# Tuning a nanobody against a DUF952 protein

The target was a DUF952 domain-containing protein from the cyanobacterial family Leptolyngbyaceae. The site on it brought together helices, strands and loops, with aromatic side chains alongside several glutamates.

Target sequence, possibly one domain of the protein: MDVILHITSRSHWQHAQQASAYCADSLDSEGFIHCSTPNQVVWVANTFYQGQSGLVLLCIAPSQVQPELRYDEIETGERFPHIYGPLNLDAVIQVLEFEPDTAGRFVLPGAIAFSRVQTFKLISSRS

Starting nanobody sequence: EVQLQASGGGLVQAGGSLRLSCAASGRTLRGYDMAWFRQAPGKEREFVTAISGLTGKTSYTDSVKGRFTISRDNAKNTVYLEMNSLKPEDTAVYYCATRMGLYGRFLDIESHYNYWGQGTQVTVSS

Modelled complex:
């Protein structure tokens, strides 16, 4: 499953649905929307969003994104998905509530079920 | 939601030293890149120094290398600028700015910084 993820506020997402496109603040200042893979998003959330409530996770199908999608290298050498333009809403295939636990920490939502299939394959391949 | 407060400026004689502070509130800046920019009267704002939130790598504009040192204290959610051997041409309003540390390699691009402090005045007299 090749889904990419974007963290935003519930209110910002609701506003975008009325405007027919989603524009993160970074689009104006940096020229792209910050996204994460499922393997990256929890670290991003716990590093930058610790303790914040009212967030949603936009699940985005890369093949349906109309603006240019690049996997850009950051200073550490790790590559992150960046969307270079306003995000067409039909590329958002699911929207999940994304709330921290009582300690203010995030975990990957269970509704991202593709990781369970990958985890099962890893477990069954162990001798 | 990040609020930055720069402080520590003042009047100092040439050759003197100052320490500027940039304290953040609203959320932790762990992982964020932090930078100092300055604007002299009648000039455009220019990059001074930055520290990467992910690697701790530092960058300095040539005119301050060896004289200025950027550092951070994550426990206090604060970034410091130690300024030594100050010159009259260092006179400016100094602004701290921050951005999420997921950006590319360039720390010195002003438009990449989303959150800005109000600035603190540094005046170096001859």
């Amino acid at each position: 499953m090749d889904v990419i993820l974007h963290i935003t506020s519930r209110s910002h997402w609701q506003h975008a649905q009325q405007a027919s496109a989603y524009c993160a603040d970074s689009l104006d200042s940096e020229g792209f929307i910050h996204c994460s893979t499922p393997n990256q998003v929890v670290w991003v959330a716990n590093t930058f969003y610790q303790g914040q409530s009212g967030l949603v996770l936009l699940c985005i199908a890369p093949s349906q994104v109309q603006p240019e999608l690049r996997y850009d290298e950051i200073e550490t050498g790790e590559r992150f998905p960046h969307i270079y333009g306003p995000l067409n809403l039909d590329a958002v295939i699911q929207v999940l509530e994304f709330e921290p636990d009582t300690a203010g920490r995030f975990v990957l939502p269970g509704a991202i079920a593709f990781s369970r299939v990958q985890t099962f394959k890893l477990i069954s391949s162990r001798s | 939601e990040v609020q930055l407060q720069a402080s520590g400026g003042g009047l100092v004689q040439a050759g003197g030293s100052l320490r500027l502070s940039c304290a953040a509130s609203g959320r932790t800046l762990r992982g964020y890149d932090m930078a100092w920019f300055r604007q002299a009267p009648g000039k455009e704002r220019e990059f001074v120094t930055a520290i990467s939130g992910l690697t701790g790598k530092t960058s300095y504009t040539d005119s301050v290398k060896g004289r200025f040192t950027i550092s951070r204290d994550n426990a206090k959610n604060t970034v410091y600028l130690e300024m030594n051997s100050l010159k009259p041409e260092d006179t400016a309003v100094y602004y701290c700015a921050t951005r999420m540390g997921l950006y590319g390699r360039f720390l010195d691009i002003e438009s990449h910084y989303n959150y800005w402090g109000q600035g603190t005045q540094v005046t170096v007299s001859s």

All structures and effects on binding described here were predicted by computation, and none was measured. Residues are numbered sequentially along each chain, without an antibody numbering scheme.

At the start, all three of the nanobody's binding loops, CDR1, CDR2 and CDR3, reached the target. CDR1 lay against target Phe48, CDR2 met Trp43, Glu75 and Thr76, and CDR3 stretched from Ser29 and Glu30 to a hydrophobic patch that included Trp43, Val44, Phe48 and Phe80. Each variant was made from, and compared with, the best design so far, called the working design.

## The binding loops around Phe48, Glu75 and Ser29

The first variant, Y32W/K57R, was predicted to be beneficial. In CDR1, Trp32 rested on target Phe48 as tyrosine had, but offered a larger ring system. In CDR2, Lys57 had only grazed target Glu75, whereas Arg57 formed a salt bridge with it, a pairing that suits arginine's broad, positively charged tip. Either change could have supplied the gain, and both entered the working design.

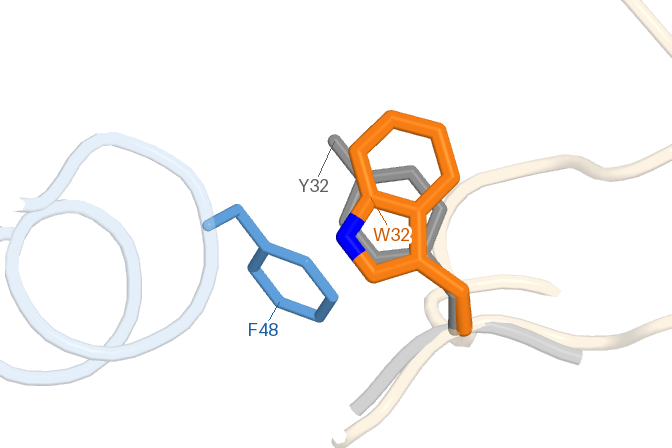
Y32W beside target Phe48, with the old side chain in gray, the new one in orange and the target in blue. The close-ups each come from a single predicted structure, whose polar contacts are dashed; a bond that most other predictions lack is treated as absent in the text.

T55L/N114H was predicted to stabilize the complex. Binder Leu55 lacked threonine's hydroxyl, yet hydrogen-bonded to target Glu75 through its backbone and extended its packing to Thr76. In CDR3, Asn114 had hydrogen-bonded to target Ser29 and Glu30; His114 kept the bond to Ser29 and leaned against Asp25. Broader packing at either position may have helped, and both changes were carried forward.

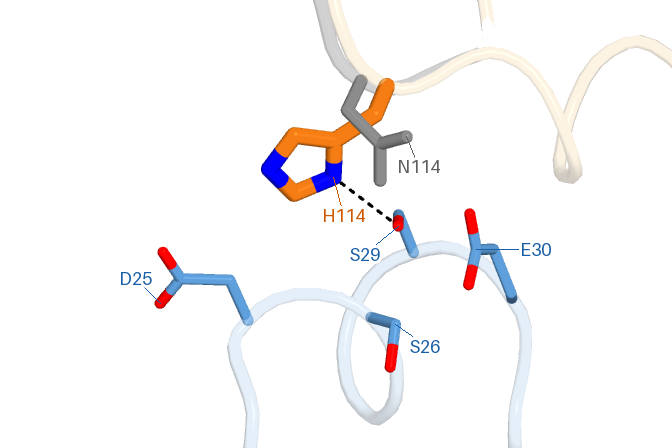
N114H with target Asp25, Ser26, Ser29 and Glu30.

## CDR2 and CDR3 along the Glu73 to Thr76 segment

For S52H/R105F, the predicted effect was strongly deleterious. Binder Ser52 had hydrogen-bonded to target Glu75, which Arg105 only brushed in the working design. The variant could not be placed reliably on the target, so its contacts were unknown. A histidine ring may not fit where the small serine did, though removing a positive charge near an acidic surface could also have mattered.

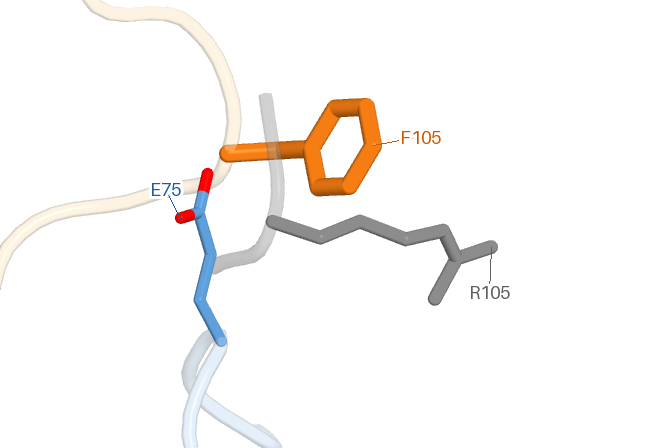
R105F near target Glu75.

L55M/G104R was predicted to destabilize the complex greatly. Binder Met55 still lay against target Glu75 and Thr76 but lacked leucine's backbone hydrogen bond. In CDR3, Arg104 made only glancing contact with target Glu73 and Tyr84, gaining no salt bridge. Binder Tyr103 also lost its hydrogen bond to target His34, and binder His112 its packing against Glu30, suggesting a wider disturbance of CDR3.

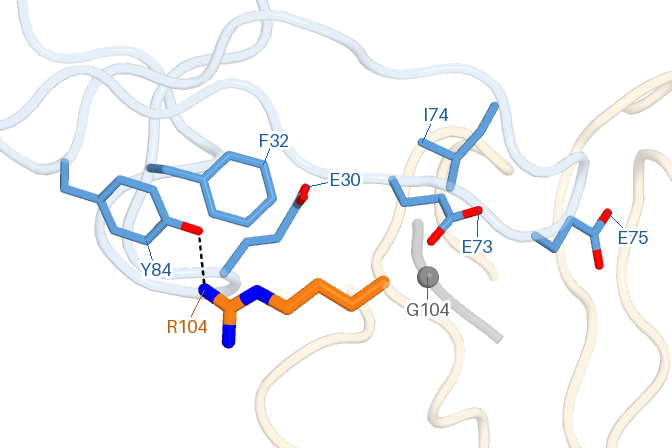
G104R with target residues including Glu73, Ile74, Glu75 and Tyr84.

L55T/L102F, which restored the original threonine in CDR2 and enlarged a CDR3 side chain, was predicted to be highly deleterious. Binder Leu102 had nestled among target Trp43, Phe48, Ile74 and Phe80, and the variant yielded no trustworthy binding arrangement. Phenylalanine may have been the wrong shape for that patch, but the loss of binder Leu55 could share the blame.

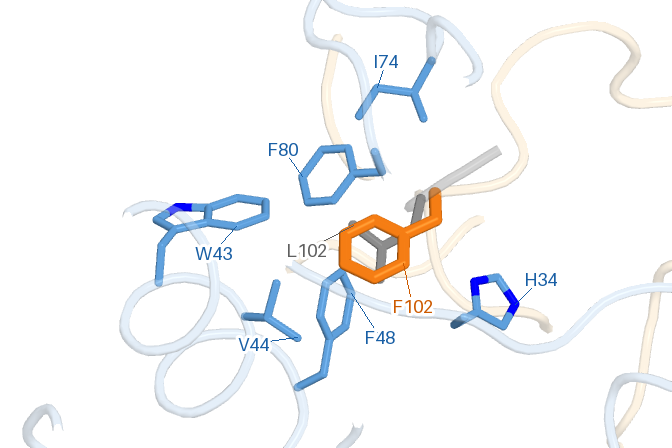
L102F among target His34, Trp43, Val44, Phe48, Ile74 and Phe80.

A large destabilization was predicted for G104H/H112R. Binder His104 merely skimmed target Asp72, Glu73 and Ile74. Binder Arg112 gained a hydrogen bond to the backbone of target Glu30, and His114 gained packing on target Ser29. Against that, the hydrogen bonds from binder Leu55 to target Glu75 and from binder Tyr103 to target Glu30 disappeared, as did the packing of Leu102 on target Ile74. The new contacts apparently could not make up for those lost.

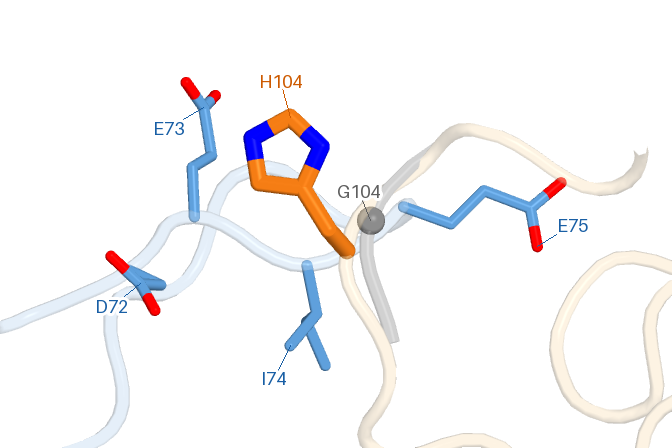
G104H beside target Asp72, Glu73, Ile74 and Glu75.

L54M/G104T was predicted to be deleterious. Binder Met54 preserved leucine's contacts with target Trp43 and Thr76 and added Glu75, while Thr104 made no lasting contact where glycine had lightly touched the target. These contacts did not explain the loss. One possibility is that threonine, which branches close to the backbone, restricted a loop shape available to glycine.

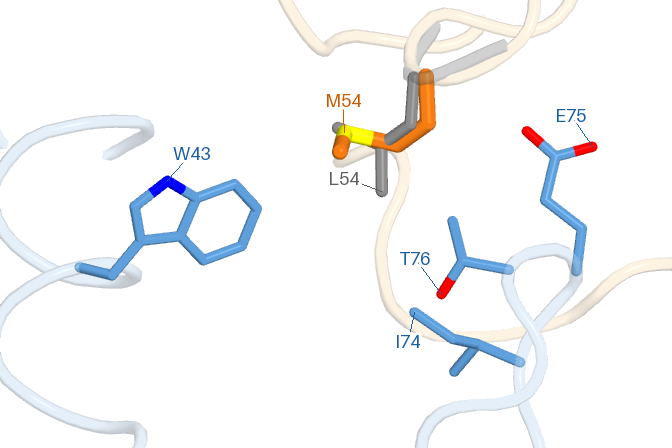
L54M with target Trp43, Ile74, Glu75 and Thr76.

## Around the aromatic patch at Trp43 and Phe48

The CDR3 pair G101F/S111G was predicted to destabilize the complex severely. Both original residues had made only faint contact, Gly101 with target Phe48 and Ile74, and Ser111 with target Ser29 and Glu30. Even so, the variant had no dependable placement. A residue with little contact can still matter, perhaps by leaving room or by shaping its loop.

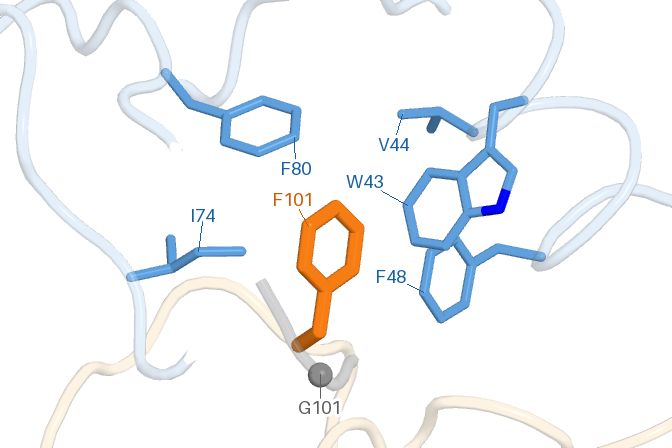
G101F with target Trp43, Val44, Phe48, Ile74 and Phe80.

L54E/G104L was predicted to be strongly deleterious. Binder Glu54 stayed against target Trp43 and Thr76, and Leu104 gained packing on target Glu73 and Ile74 plus a hydrogen bond between its backbone and that of Glu75. Binder Tyr103, however, lost its packing on target Phe32. The cost of shielding a charge from water beside tryptophan, or of replacing the glycine, may have outweighed the added contacts.

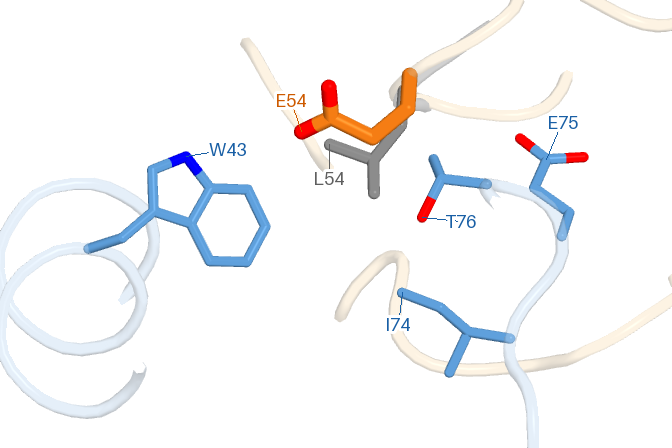
L54E beside target Trp43, Ile74, Glu75 and Thr76.

With G101R/R105S, the complex was predicted to be far less stable. The changes in effect moved an arginine along CDR3, between two positions that had scarcely met the target, and no reliable bound structure emerged. As with phenylalanine, a large side chain at binder position 101 may have crowded the interface.

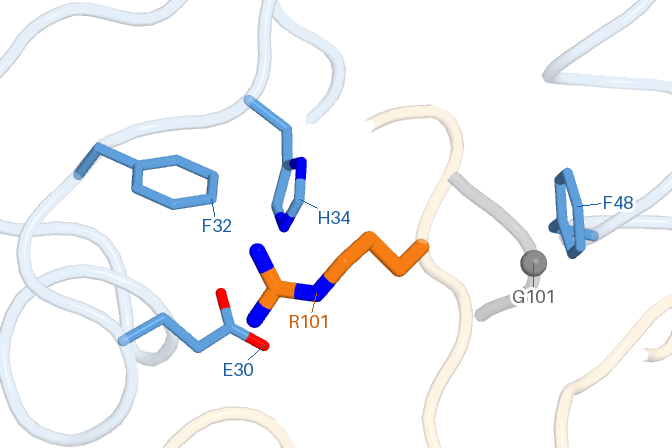
G101R, laid onto the earlier design's pose, with target Glu30, Phe32, His34 and Phe48.

Changing two CDR2 neighbours, L54D/L55Y, was predicted to be highly deleterious. The two leucines had together covered target Trp43, Glu75 and Thr76, and their replacements could not be positioned with confidence. Aspartate, like glutamate before it, would have brought negative charge near a tryptophan and an acidic residue, although tyrosine's bulk was another plausible cause.

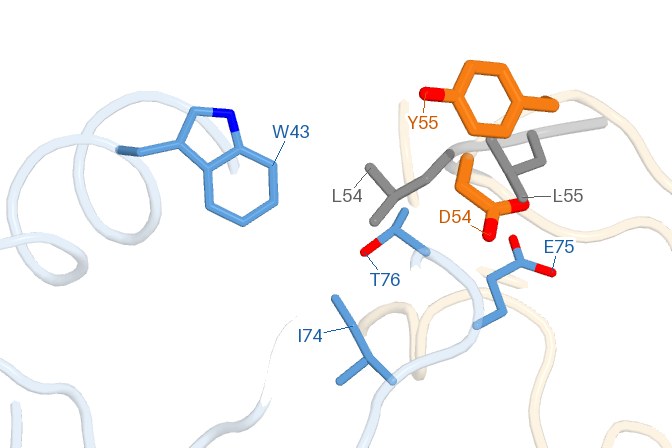
L54D/L55Y, laid onto the earlier design's pose, with target Trp43, Ile74, Glu75 and Thr76.

M100L/R105S was predicted to destabilize the complex greatly. Binder Met100 had lain across target Phe48 and Tyr49, whereas Leu100 contacted Phe48 and His34, and binder Tyr103 lost its hydrogen bond to that histidine. Binder Ser105 gave up arginine's slight contact with target Glu75. Branched leucine may have fitted less well than flexible methionine, but the removal of the arginine could not be ruled out as the cause.

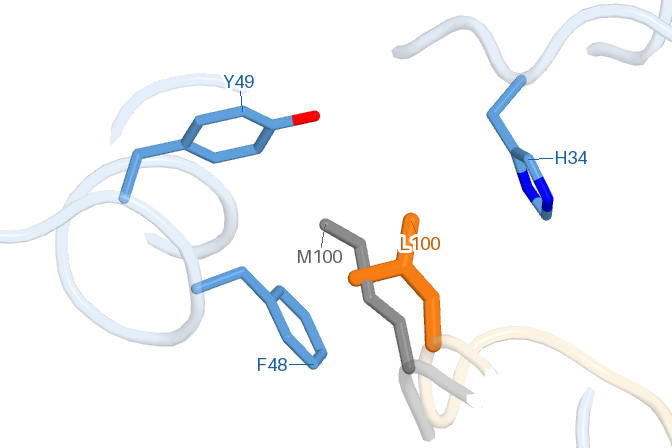
M100L with target His34, Phe48 and Tyr49.

## CDR1, CDR3 and the surface around Glu30

T28N/H112E was predicted to be beneficial. Neither threonine nor asparagine at binder position 28 made sustained contact with the target. Binder Glu112 packed against target Glu30 as histidine had, despite the like charges, and binder Leu102 lost its packing on target Ile74. The contacts offered no clear reason for the improvement. Both changes joined the working design.

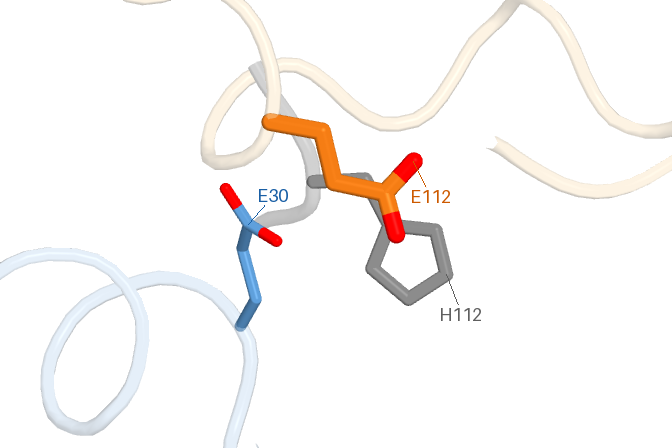
H112E beside target Glu30.

G31Y/G101F replaced glycines in CDR1 and CDR3 with aromatic residues and was predicted to be severely deleterious. Both glycines had sat at the fringe of target Phe48, and the variant gave no credible bound arrangement. This again suggested little tolerance for bulk at binder position 101, without clearing Tyr31.

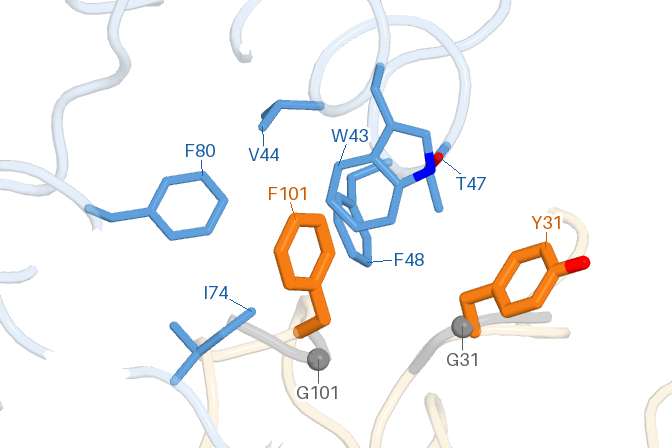
G31Y/G101F, laid onto the earlier design's pose, with target residues including Trp43, Thr47, Phe48 and Ile74.

For L102I/G104L, the prediction was a large destabilization. Binder Leu102 had contacted target Trp43, Val44, Phe48 and Phe80, while Gly104 lay lightly along target Glu73 to Glu75. The variant's placement was too uncertain to assign new contacts. Isoleucine's different branching may have spoiled the fit, but every other variant that replaced Gly104 had also fared worse.

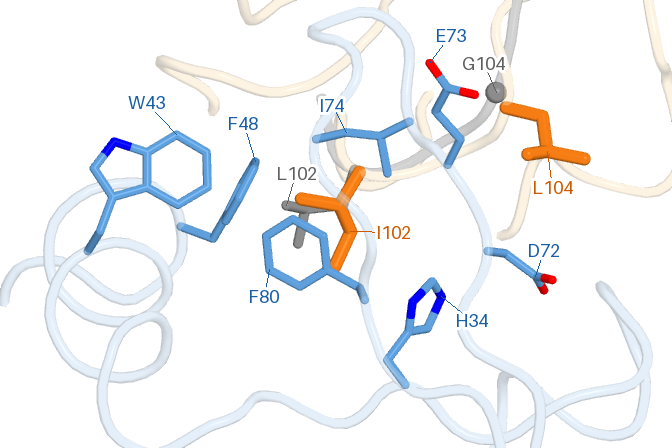
L102I/G104L with target residues including Trp43, Phe48, Glu73, Ile74 and Phe80.

Y103F/E112H was predicted to be strongly deleterious. Binder Tyr103 had packed against and hydrogen-bonded to target Glu30 and His34, while its backbone bonded to that of Glu75. Phe103 rested on target Glu30 and Phe32 with none of those bonds, and the restored binder His112 hardly reached the target. Hydrogen bonds from binder Leu55 to target Glu75 and from binder Ser111 to the backbone of target Ser29 also vanished. Because histidine at 112 had been tolerated earlier, the missing tyrosine hydroxyl seemed the likelier cause, though it was not tested alone.

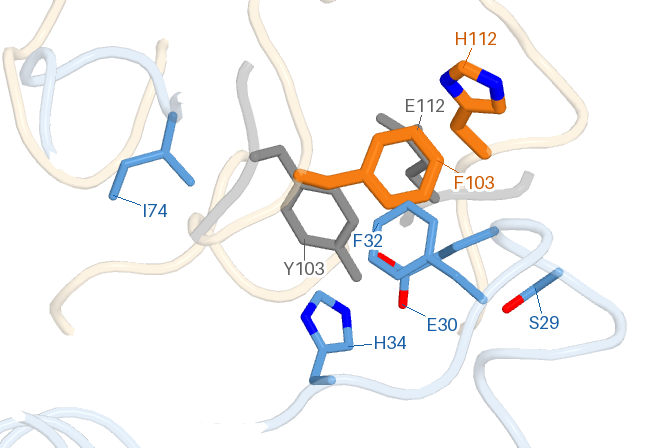
Y103F/E112H with target Ser29, Glu30, Phe32, His34 and Ile74.

## The interface as a whole

The best design overall carried Y32W/K57R, T55L/N114H and T28N/H112E. It was predicted to form a far more stable complex than the starting nanobody, and its interface was modelled with confidence.

Final sequence: EVQLQASGGGLVQAGGSLRLSCAASGRNLRGWDMAWFRQAPGKEREFVTAISGLLGRTSYTDSVKGRFTISRDNAKNTVYLEMNSLKPEDTAVYYCATRMGLYGRFLDIESEYHYWGQGTQVTVSS

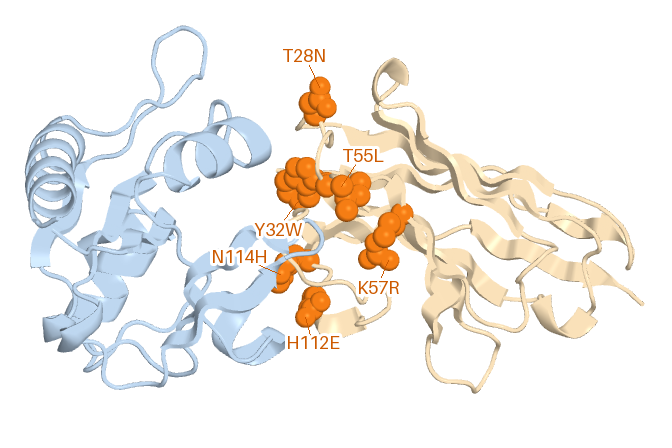
The whole final complex, with the target in pale blue, the binder in pale orange and the side chains that differ from the start as orange spheres.

Because changes always came in pairs, the preferences of single positions remained inferences. On the target's aromatic surface, the predictions favored hydrophobic binder side chains: Trp32 on Phe48, Met100 across Phe48 and Tyr49, Leu54 against Trp43, and Leu102 among Trp43, Val44, Phe48 and Phe80. Around target Glu75, they favored a small hydrogen-bonding Ser52, a positively charged Arg57, and Leu55 contributing both packing and a backbone bond. Binder Tyr103 supplied a ring and a hydroxyl for target Glu30 and His34. Nearby in the final model, binder Ser111 bonded to the backbone of target Ser29, while Glu112 packed against target Glu30 and His114 hydrogen-bonded to it.

The predictions disfavored variants that put an acid at binder position 54, reshaped Met100 or Leu102, enlarged Ser52, or removed Arg105 or the Tyr103 hydroxyl. Most consistently, they favored keeping glycine at binder positions 101 and 104, on either side of the leucine and tyrosine that carried much of the CDR3 interface.